Student: The target is a bacterial ASCH domain-containing protein: MSFSITTEQIKSGTKDVTRRSGWIFLKPGDLIRPVLKAMGLRPGEKIQALRAPIRIVAVRREPLRAMLDDLDYGYDEVRREGYEGHAQYGHPDAWVRMFCASHKGATPDSLITRIEFEYTDIED

The starting nanobody, numbered sequentially, is: EVQLVESGGGLVQPGGSLRLSCAASGRTSGVIGMGWYRQAPGKGRELVAGISRSGSTTGYADSVKGRFTISRDNAKNTLYLQMNSLRPEDTAVYYCAFTFGSSSGRARVLEEYWGQGTLVTVSS

Structure prediction before any mutation:
Amino acid sequence: MSFSITTEQIKSGTKDVTRRSGWIFLKPGDLIRPVLKAMGLRPGEKIQALRAPIRIVAVRREPLRAMLDDLDYGYDEVRREGYEGHAQYGHPDAWVRMFCASHKGATPDSLITRIEFEYTDIED
Amino acid sequence: EVQLVESGGGLVQPGGSLRLSCAASGRTSGVIGMGWYRQAPGKGRELVAGISRSGSTTGYADSVKGRFTISRDNAKNTLYLQMNSLRPEDTAVYYCAFTFGSSSGRARVLEEYWGQGTLVTVSS
Repeated sequence: MSFSITTEQIKSGTKDVTRRSGWIFLKPGDLIRPVLKAMGLRPGEKIQALRAPIRIVAVRREPLRAMLDDLDYGYDEVRREGYEGHAQYGHPDAWVRMFCASHKGATPDSLITRIEFEYTDIED
Repeated sequence: EVQLVESGGGLVQPGGSLRLSCAASGRTSGVIGMGWYRQAPGKGRELVAGISRSGSTTGYADSVKGRFTISRDNAKNTLYLQMNSLRPEDTAVYYCAFTFGSSSGRARVLEEYWGQGTLVTVSS
């Protein structure tokens, strides 16, 4: 699972939620390697792990607009996405617009996969 | 690199049937699961149906249960959607997605690939 935009939040452990368009086969308990990028590698380029594995805690589908419909939820989710205090995207409205601009076909009415995870100290 | 190619879209009258196909090329191992998604004009992308590689786990959106059947041919890395009793509200661009995993110690590096879409129009 790539975290190319929120790389520093993964390294520091300040992010514990990620929203994706698909990823419907993740289950609680799954161990996932957070990587810089998993696709588009140049010849001879290796997968760059960001840290020890993350463990999936919860997976649900919900409308993206849930962050707009309840602003207490929306601000807490912006924080959990690693954007607390972010100058440009630290607000639910701005964050949702960023998501829609970067995910083909996404609108506030889109059902997205909300993935909650925890950090581990597993070394392998 | 993985490429996904959807086919089988077209114009059909209400009550008709279509069979969509999604062929994967470039990588033939590590498939975890596959899904069909659709996006109607002016709406967000929604999950239609999903199936695990083994076929043991399937899921359908409520709006298509009893009318649509997801299946796969693992030898051909091909995903299918049989659509029966089609309705005007089924009009959308249909996308396939494949989820791939590879081992990374006790964890997995996961990747999700998307097709370009195939248009289904249900109209008299």

Tutor: All structures and outcomes here are computed predictions about the interface, not measurements.

Student: What does R106I/A107H do in the binder's CDR3?

Tutor: Predicted binding is much weaker, and the variant has no reliable placement. In the baseline, Arg106 lies against target Ile122 and hydrogen-bonds through its backbone to target Asp124, while Ala107 nestles among target Leu31, Ile32 and Pro53. Histidine may be too bulky there.

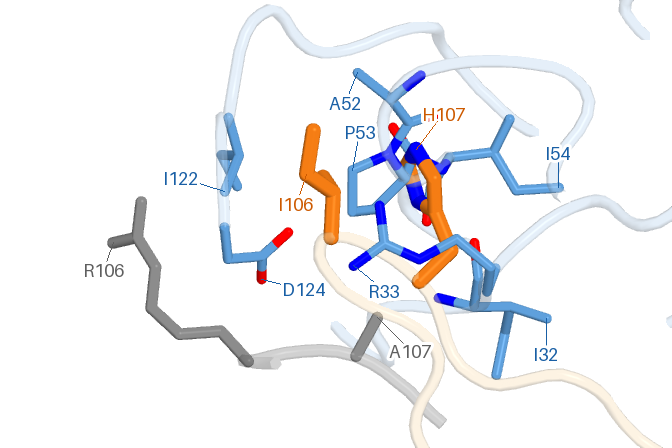
R106I/A107H overlaid on the baseline pose near target Ile32, Pro53, Ile122 and Asp124, with old side chains gray, new ones orange and target residues blue. Only one of the repeated predictions is pictured each time, with dashes for its possible hydrogen bonds; only those that persist from model to model count as bonds in the text.

Student: What about V109P/L110P, further along the loop?

Tutor: It is predicted to destabilize the complex greatly, leaving the pose uncertain. Val109 normally rests on target Arg33 and Val35. Leu110 touches target Trp23, Leu26 and Ile32 and forms a backbone hydrogen bond with target Met1. Prolines lack an amide hydrogen and restrict the backbone, which could disrupt this arrangement.

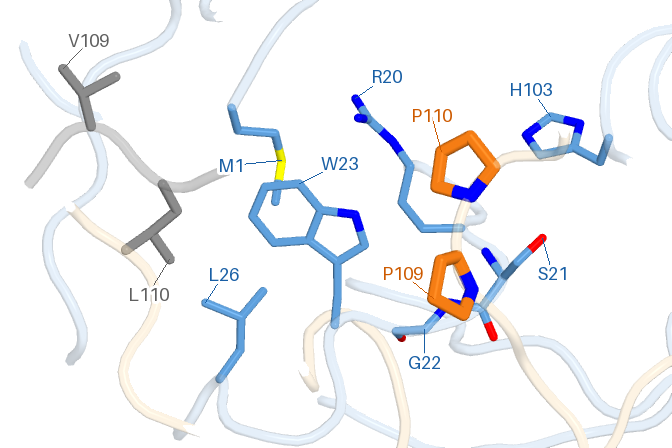
V109P/L110P overlaid on the baseline pose near target Met1, Trp23 and Leu26.

Student: And S104K/Y113H?

Tutor: Predicted affinity is lower. Ser104 hydrogen-bonds to target Arg33, whereas lysine only grazes it, perhaps because both are positive. Binder Arg106 also loses its bond to target Asp124. His113 keeps the tyrosine's contact with target Met39, so suspicion falls mainly on the lysine.

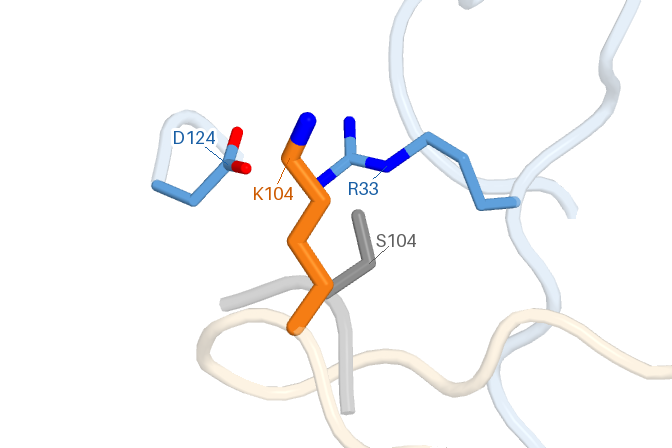
S104K beside target Arg33 and Asp124.

Student: How does S52R/R106Y fare?

Tutor: Predicted binding is stronger, and this becomes the baseline. In CDR2, Ser52 hardly reaches target Phe25, but the longer arginine lies against it, and binder Thr58 joins in. Tyr106 keeps the backbone bond to target Asp124 and rests on both that residue and Ile122. Framework Arg45 gains a backbone bond with target Leu111. Either mutation could account for the gain.

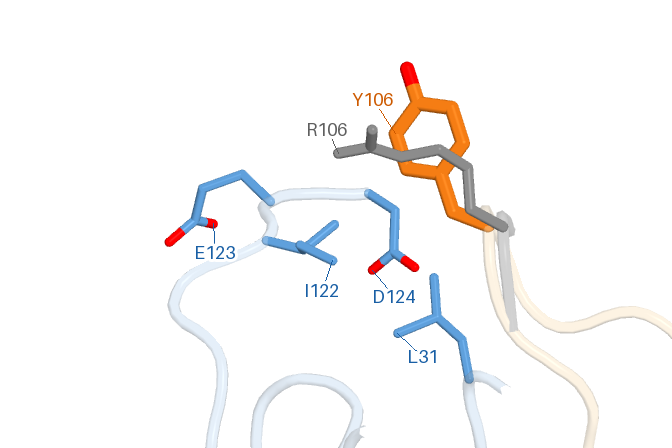
R106Y beside target Ile122 and Asp124.

Student: What happens with A107L/E112W?

Tutor: Predicted affinity falls sharply, and no dependable pose emerges. Leucine may overfill the alanine's niche around target Leu31 and Pro53. Glu112 hydrogen-bonds to the backbone of target Gly22 and Trp23, and tryptophan has no carboxylate to reproduce that.

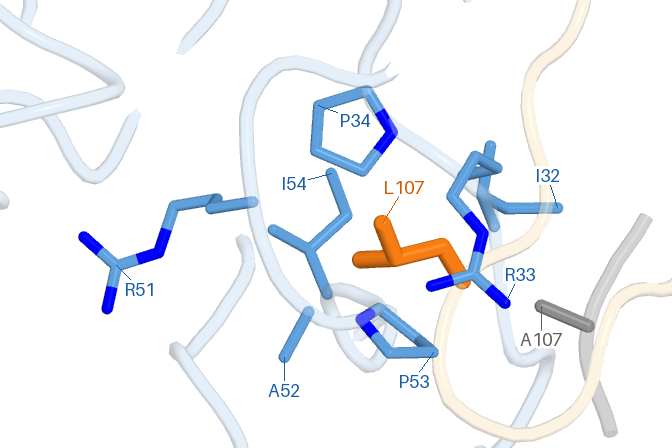
A107L overlaid on the baseline pose near target Ile32, Arg33 and Pro53.

Student: And Y106F/E112R?

Tutor: The pair is predicted to destabilize the complex substantially. Arg112 still touches target Trp23 but loses the glutamate's hydrogen bonds, plausibly because arginine donates such bonds where glutamate accepts them. Phe106 makes no lasting contact. The binder shifts, and framework Gln39 and Arg45 lose their bonds to the target backbone.

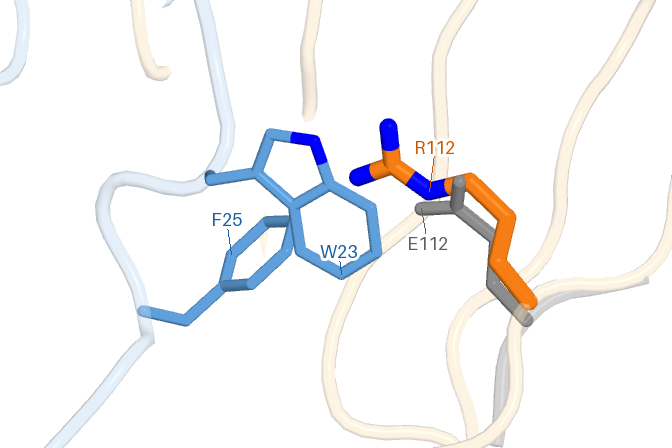
E112R near target Trp23 and Phe25, with the old binder overlaid on the new pose.

Student: What does Y106F/A107L give?

Tutor: Much weaker predicted binding. Phe106 lets go of target Ile122 and Asp124, and Leu107 retains only target Leu31 from the alanine's niche. Binder Ser104 also loses its hydrogen bonds to target Arg33. Crowding at 107 may displace the loop, though the missing tyrosine hydroxyl could matter too.

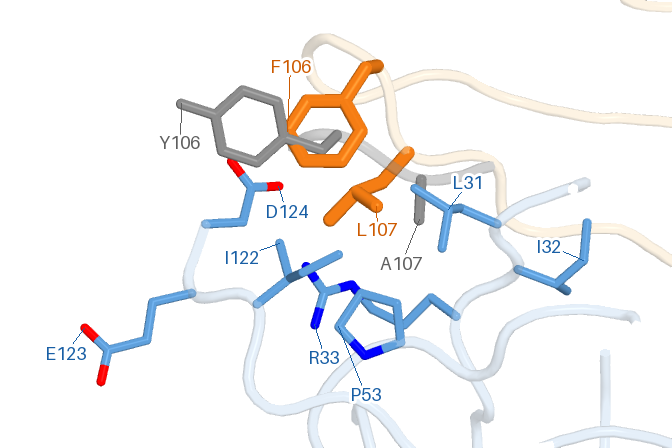
Y106F/A107L near target Leu31, Arg33, Pro53 and Asp124.

Student: What about T99V/L110V?

Tutor: Predicted affinity is essentially unchanged, so the baseline stays. In CDR3, Val99 settles against target Phe25, which threonine only brushes. Val110 keeps the backbone bond to target Met1 and the contact with Trp23, trading target Ile32 for Leu26. Binder Arg45 loses its bond with target Leu111, so small gains and losses may cancel.

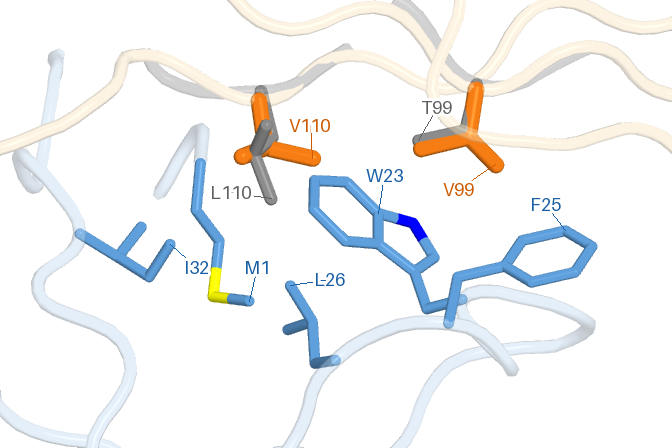
T99V/L110V near target Met1, Trp23, Phe25 and Leu26.

Student: And G105T/E111I?

Tutor: Predicted binding weakens considerably. Ile111 touches target Ala38 and Met39 just as glutamate does. Gly105 skims target Arg33 and Asp124, threonine finds no stable contact, and neighboring binder Ser104 loses its bonds to Arg33. The loop may need glycine's flexibility, although losing the charge at 111 could also count.

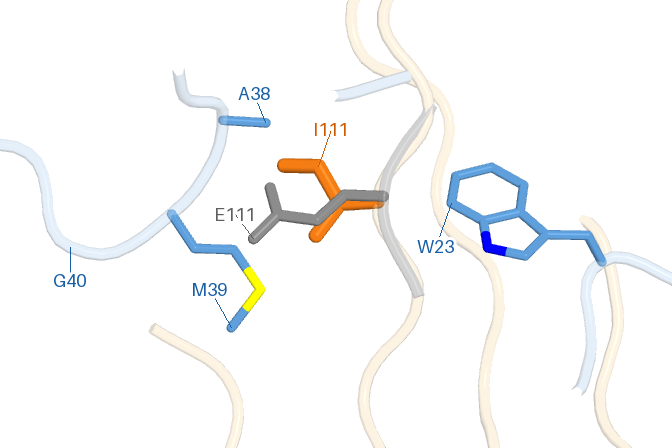
E111I beside target Ala38 and Met39.

Student: How does A107S/R108W do?

Tutor: It is predicted to destabilize the complex markedly. Trp108 preserves the backbone bonds with target Leu31 and Arg33 but forfeits arginine's salt bridge to target Asp30. The more polar Ser107 keeps target Leu31 and Pro53 while losing Ile32 and Arg33. Binder Ser104 also detaches from target Arg33. Backbone pairing alone seems insufficient.

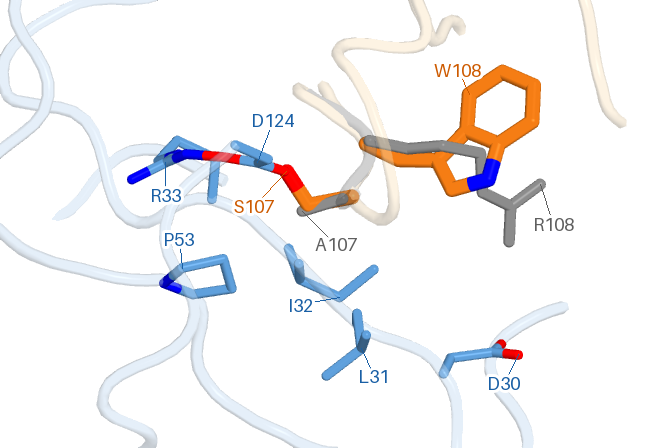
A107S/R108W near target Asp30, Leu31, Arg33 and Pro53.

Student: And G105S/R108L?

Tutor: Predicted affinity is far lower. Ser105 adds a hydrogen bond to target Asp124, but binder Tyr106 loses its own, and Ser104's hold on target Arg33 loosens. Leu108 keeps the backbone pairing without the salt bridge to target Asp30, again suggesting that the positive charge matters.

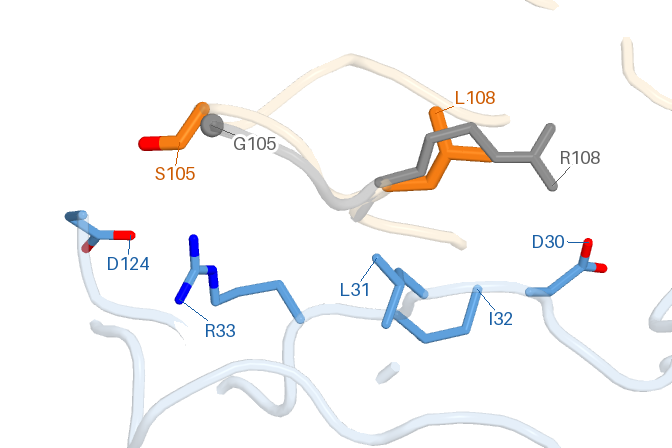
G105S/R108L near target Asp30, Arg33 and Asp124.

Student: What comes of G33P/L110I?

Tutor: Predicted binding is much weaker, with no trustworthy pose. In CDR1, Gly33 sits at the edge of target Phe25, and proline might distort the backbone there. Isoleucine is a modest change from the leucine against target Trp23 and Ile32, and the similarly branched valine appears tolerated, so proline is the likelier cause.

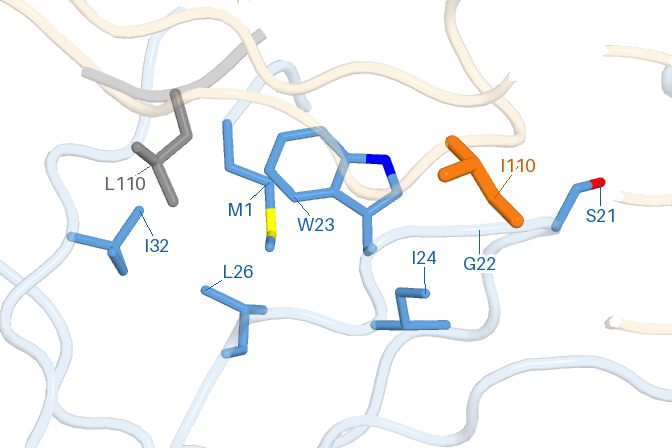
L110I overlaid on the baseline pose near target Met1, Trp23 and Ile32.

Student: What about G33A/E112D?

Tutor: Predicted affinity drops steeply. Ala33 gains contact with target Phe25, as do binder Ile32 and Thr99. The shorter Asp112 hydrogen-bonds to target Trp23 but no longer reaches Gly22. Framework Arg45 loses its bonds to target Lys104 and Leu111, and Leu47 leaves target Arg61. Either mutation might nudge the framework away.

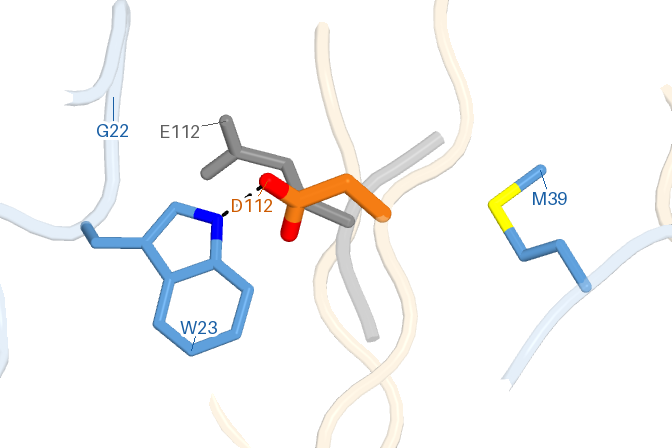
E112D near target Gly22, Trp23 and Met39.

Student: And T99K/R108N?

Tutor: The complex is predicted to be much less stable, and its geometry is uncertain. Asparagine cannot replace arginine's salt bridge with target Asp30, and lysine puts a long, charged chain where threonine just reaches target Phe25. Both are plausible costs.

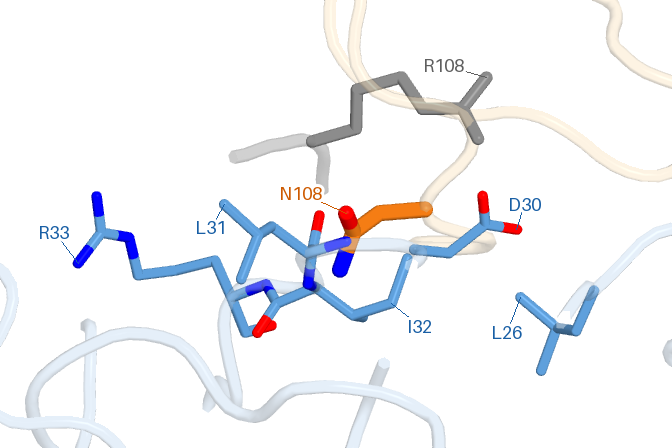
R108N overlaid on the baseline pose near target Asp30, Leu31 and Arg33.

Student: What does Y106S/L110Q do?

Tutor: It is predicted to stabilize the complex and becomes the baseline. Ser106 gives up the tyrosine's packing but adds a side-chain hydrogen bond to target Asp124 alongside the backbone one. Gln110 keeps target Met1 and Trp23 and releases target Ile32, which binder Arg108 now touches. Binder Ile32 and Thr99 close onto target Phe25. The new hydrogen bond may help, but the mutations' effects cannot be separated.

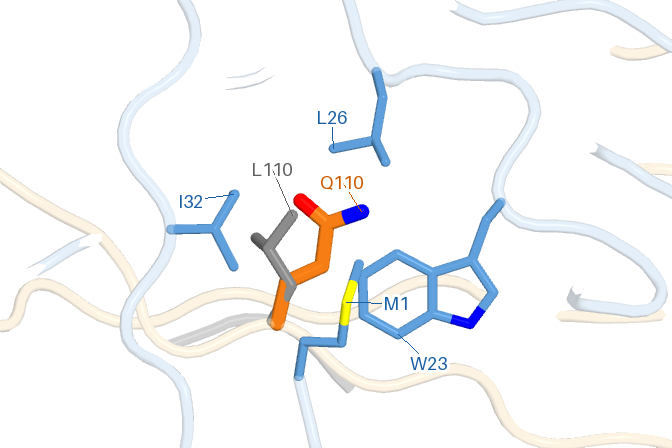
L110Q near target Met1, Trp23 and Ile32.

Student: And S106T/E112D?

Tutor: Predicted binding is far weaker. Thr106 retains only the backbone bond to target Asp124. Asp112 bonds to the backbone of target Trp23 but not Gly22. Binder Tyr37 loses target Gly22, and binder Ile32 loses target Phe25. Both aspartate variants lack the Gly22 bond, suggesting that length matters as well as charge.

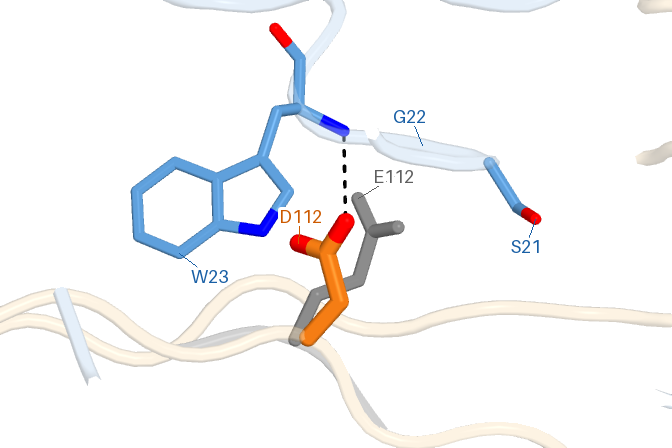
E112D near target Ser21, Gly22 and Trp23.

Student: What about T99Y/Y113W?

Tutor: Predicted affinity is much lower, and the binder cannot be placed reliably. Thr99 already touches target Phe25, and Tyr113 rests on target Met39. Enlarging both may crowd the interface, though no contacts are available to confirm it.

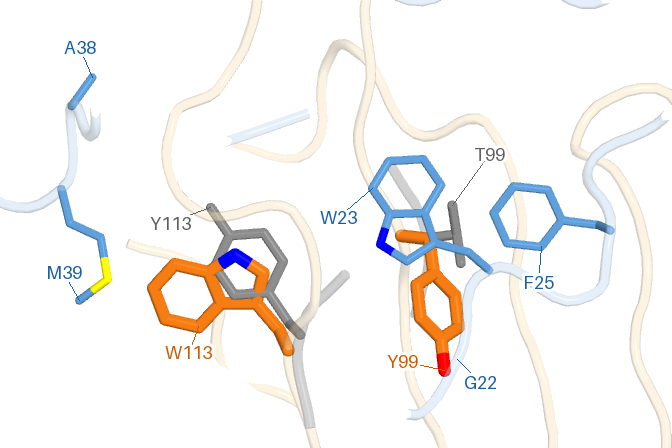
T99Y/Y113W overlaid on the baseline pose near target Phe25 and Met39.

Student: Which design comes out best overall?

Tutor: The one carrying S52R/R106S/L110Q. Its predicted binding is much stronger than the starting nanobody's, and its interface is modelled with confidence: EVQLVESGGGLVQPGGSLRLSCAASGRTSGVIGMGWYRQAPGKGRELVAGIRRSGSTTGYADSVKGRFTISRDNAKNTLYLQMNSLRPEDTAVYYCAFTFGSSSGSARVQEEYWGQGTLVTVSS

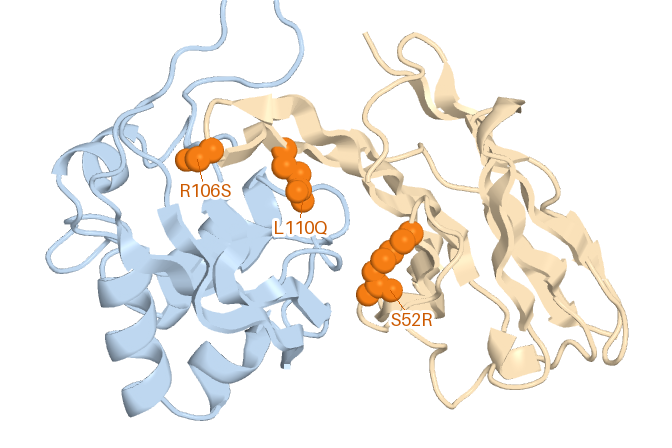
The final complex, with the target pale blue, the binder pale orange and side chains that differ from the start as orange spheres.

Student: So what does this target want from a binder?

Tutor: The predictions favor a CDR3 that pairs its backbone with target Leu31, Arg33 and Met1 and holds on through well-matched side chains. That means serine at 104 for target Arg33, a small alanine at 107 beside target Pro53, arginine at 108 for target Asp30, and glutamate at 112 to reach the backbone of target Gly22 and Trp23. Binder Val109, Glu111 and Tyr113 cover the surface from target Val35 to Met39, while framework Gln39 and Arg45 anchor to the target backbone.

There is more freedom at 106 and 110, where the best design has serine bonding to target Asp124 and glutamine against target Trp23. Its Arg52 joins binder Ile32, Thr58 and Thr99 around target Phe25.

Because the mutations come in pairs, individual roles remain inferences. Still, the predictions argue against prolines at 33, 109 and 110, bulk at 99 or 107, lysine at 104, replacing Gly105, removing the charge at 108, and even shortening Glu112 to aspartate.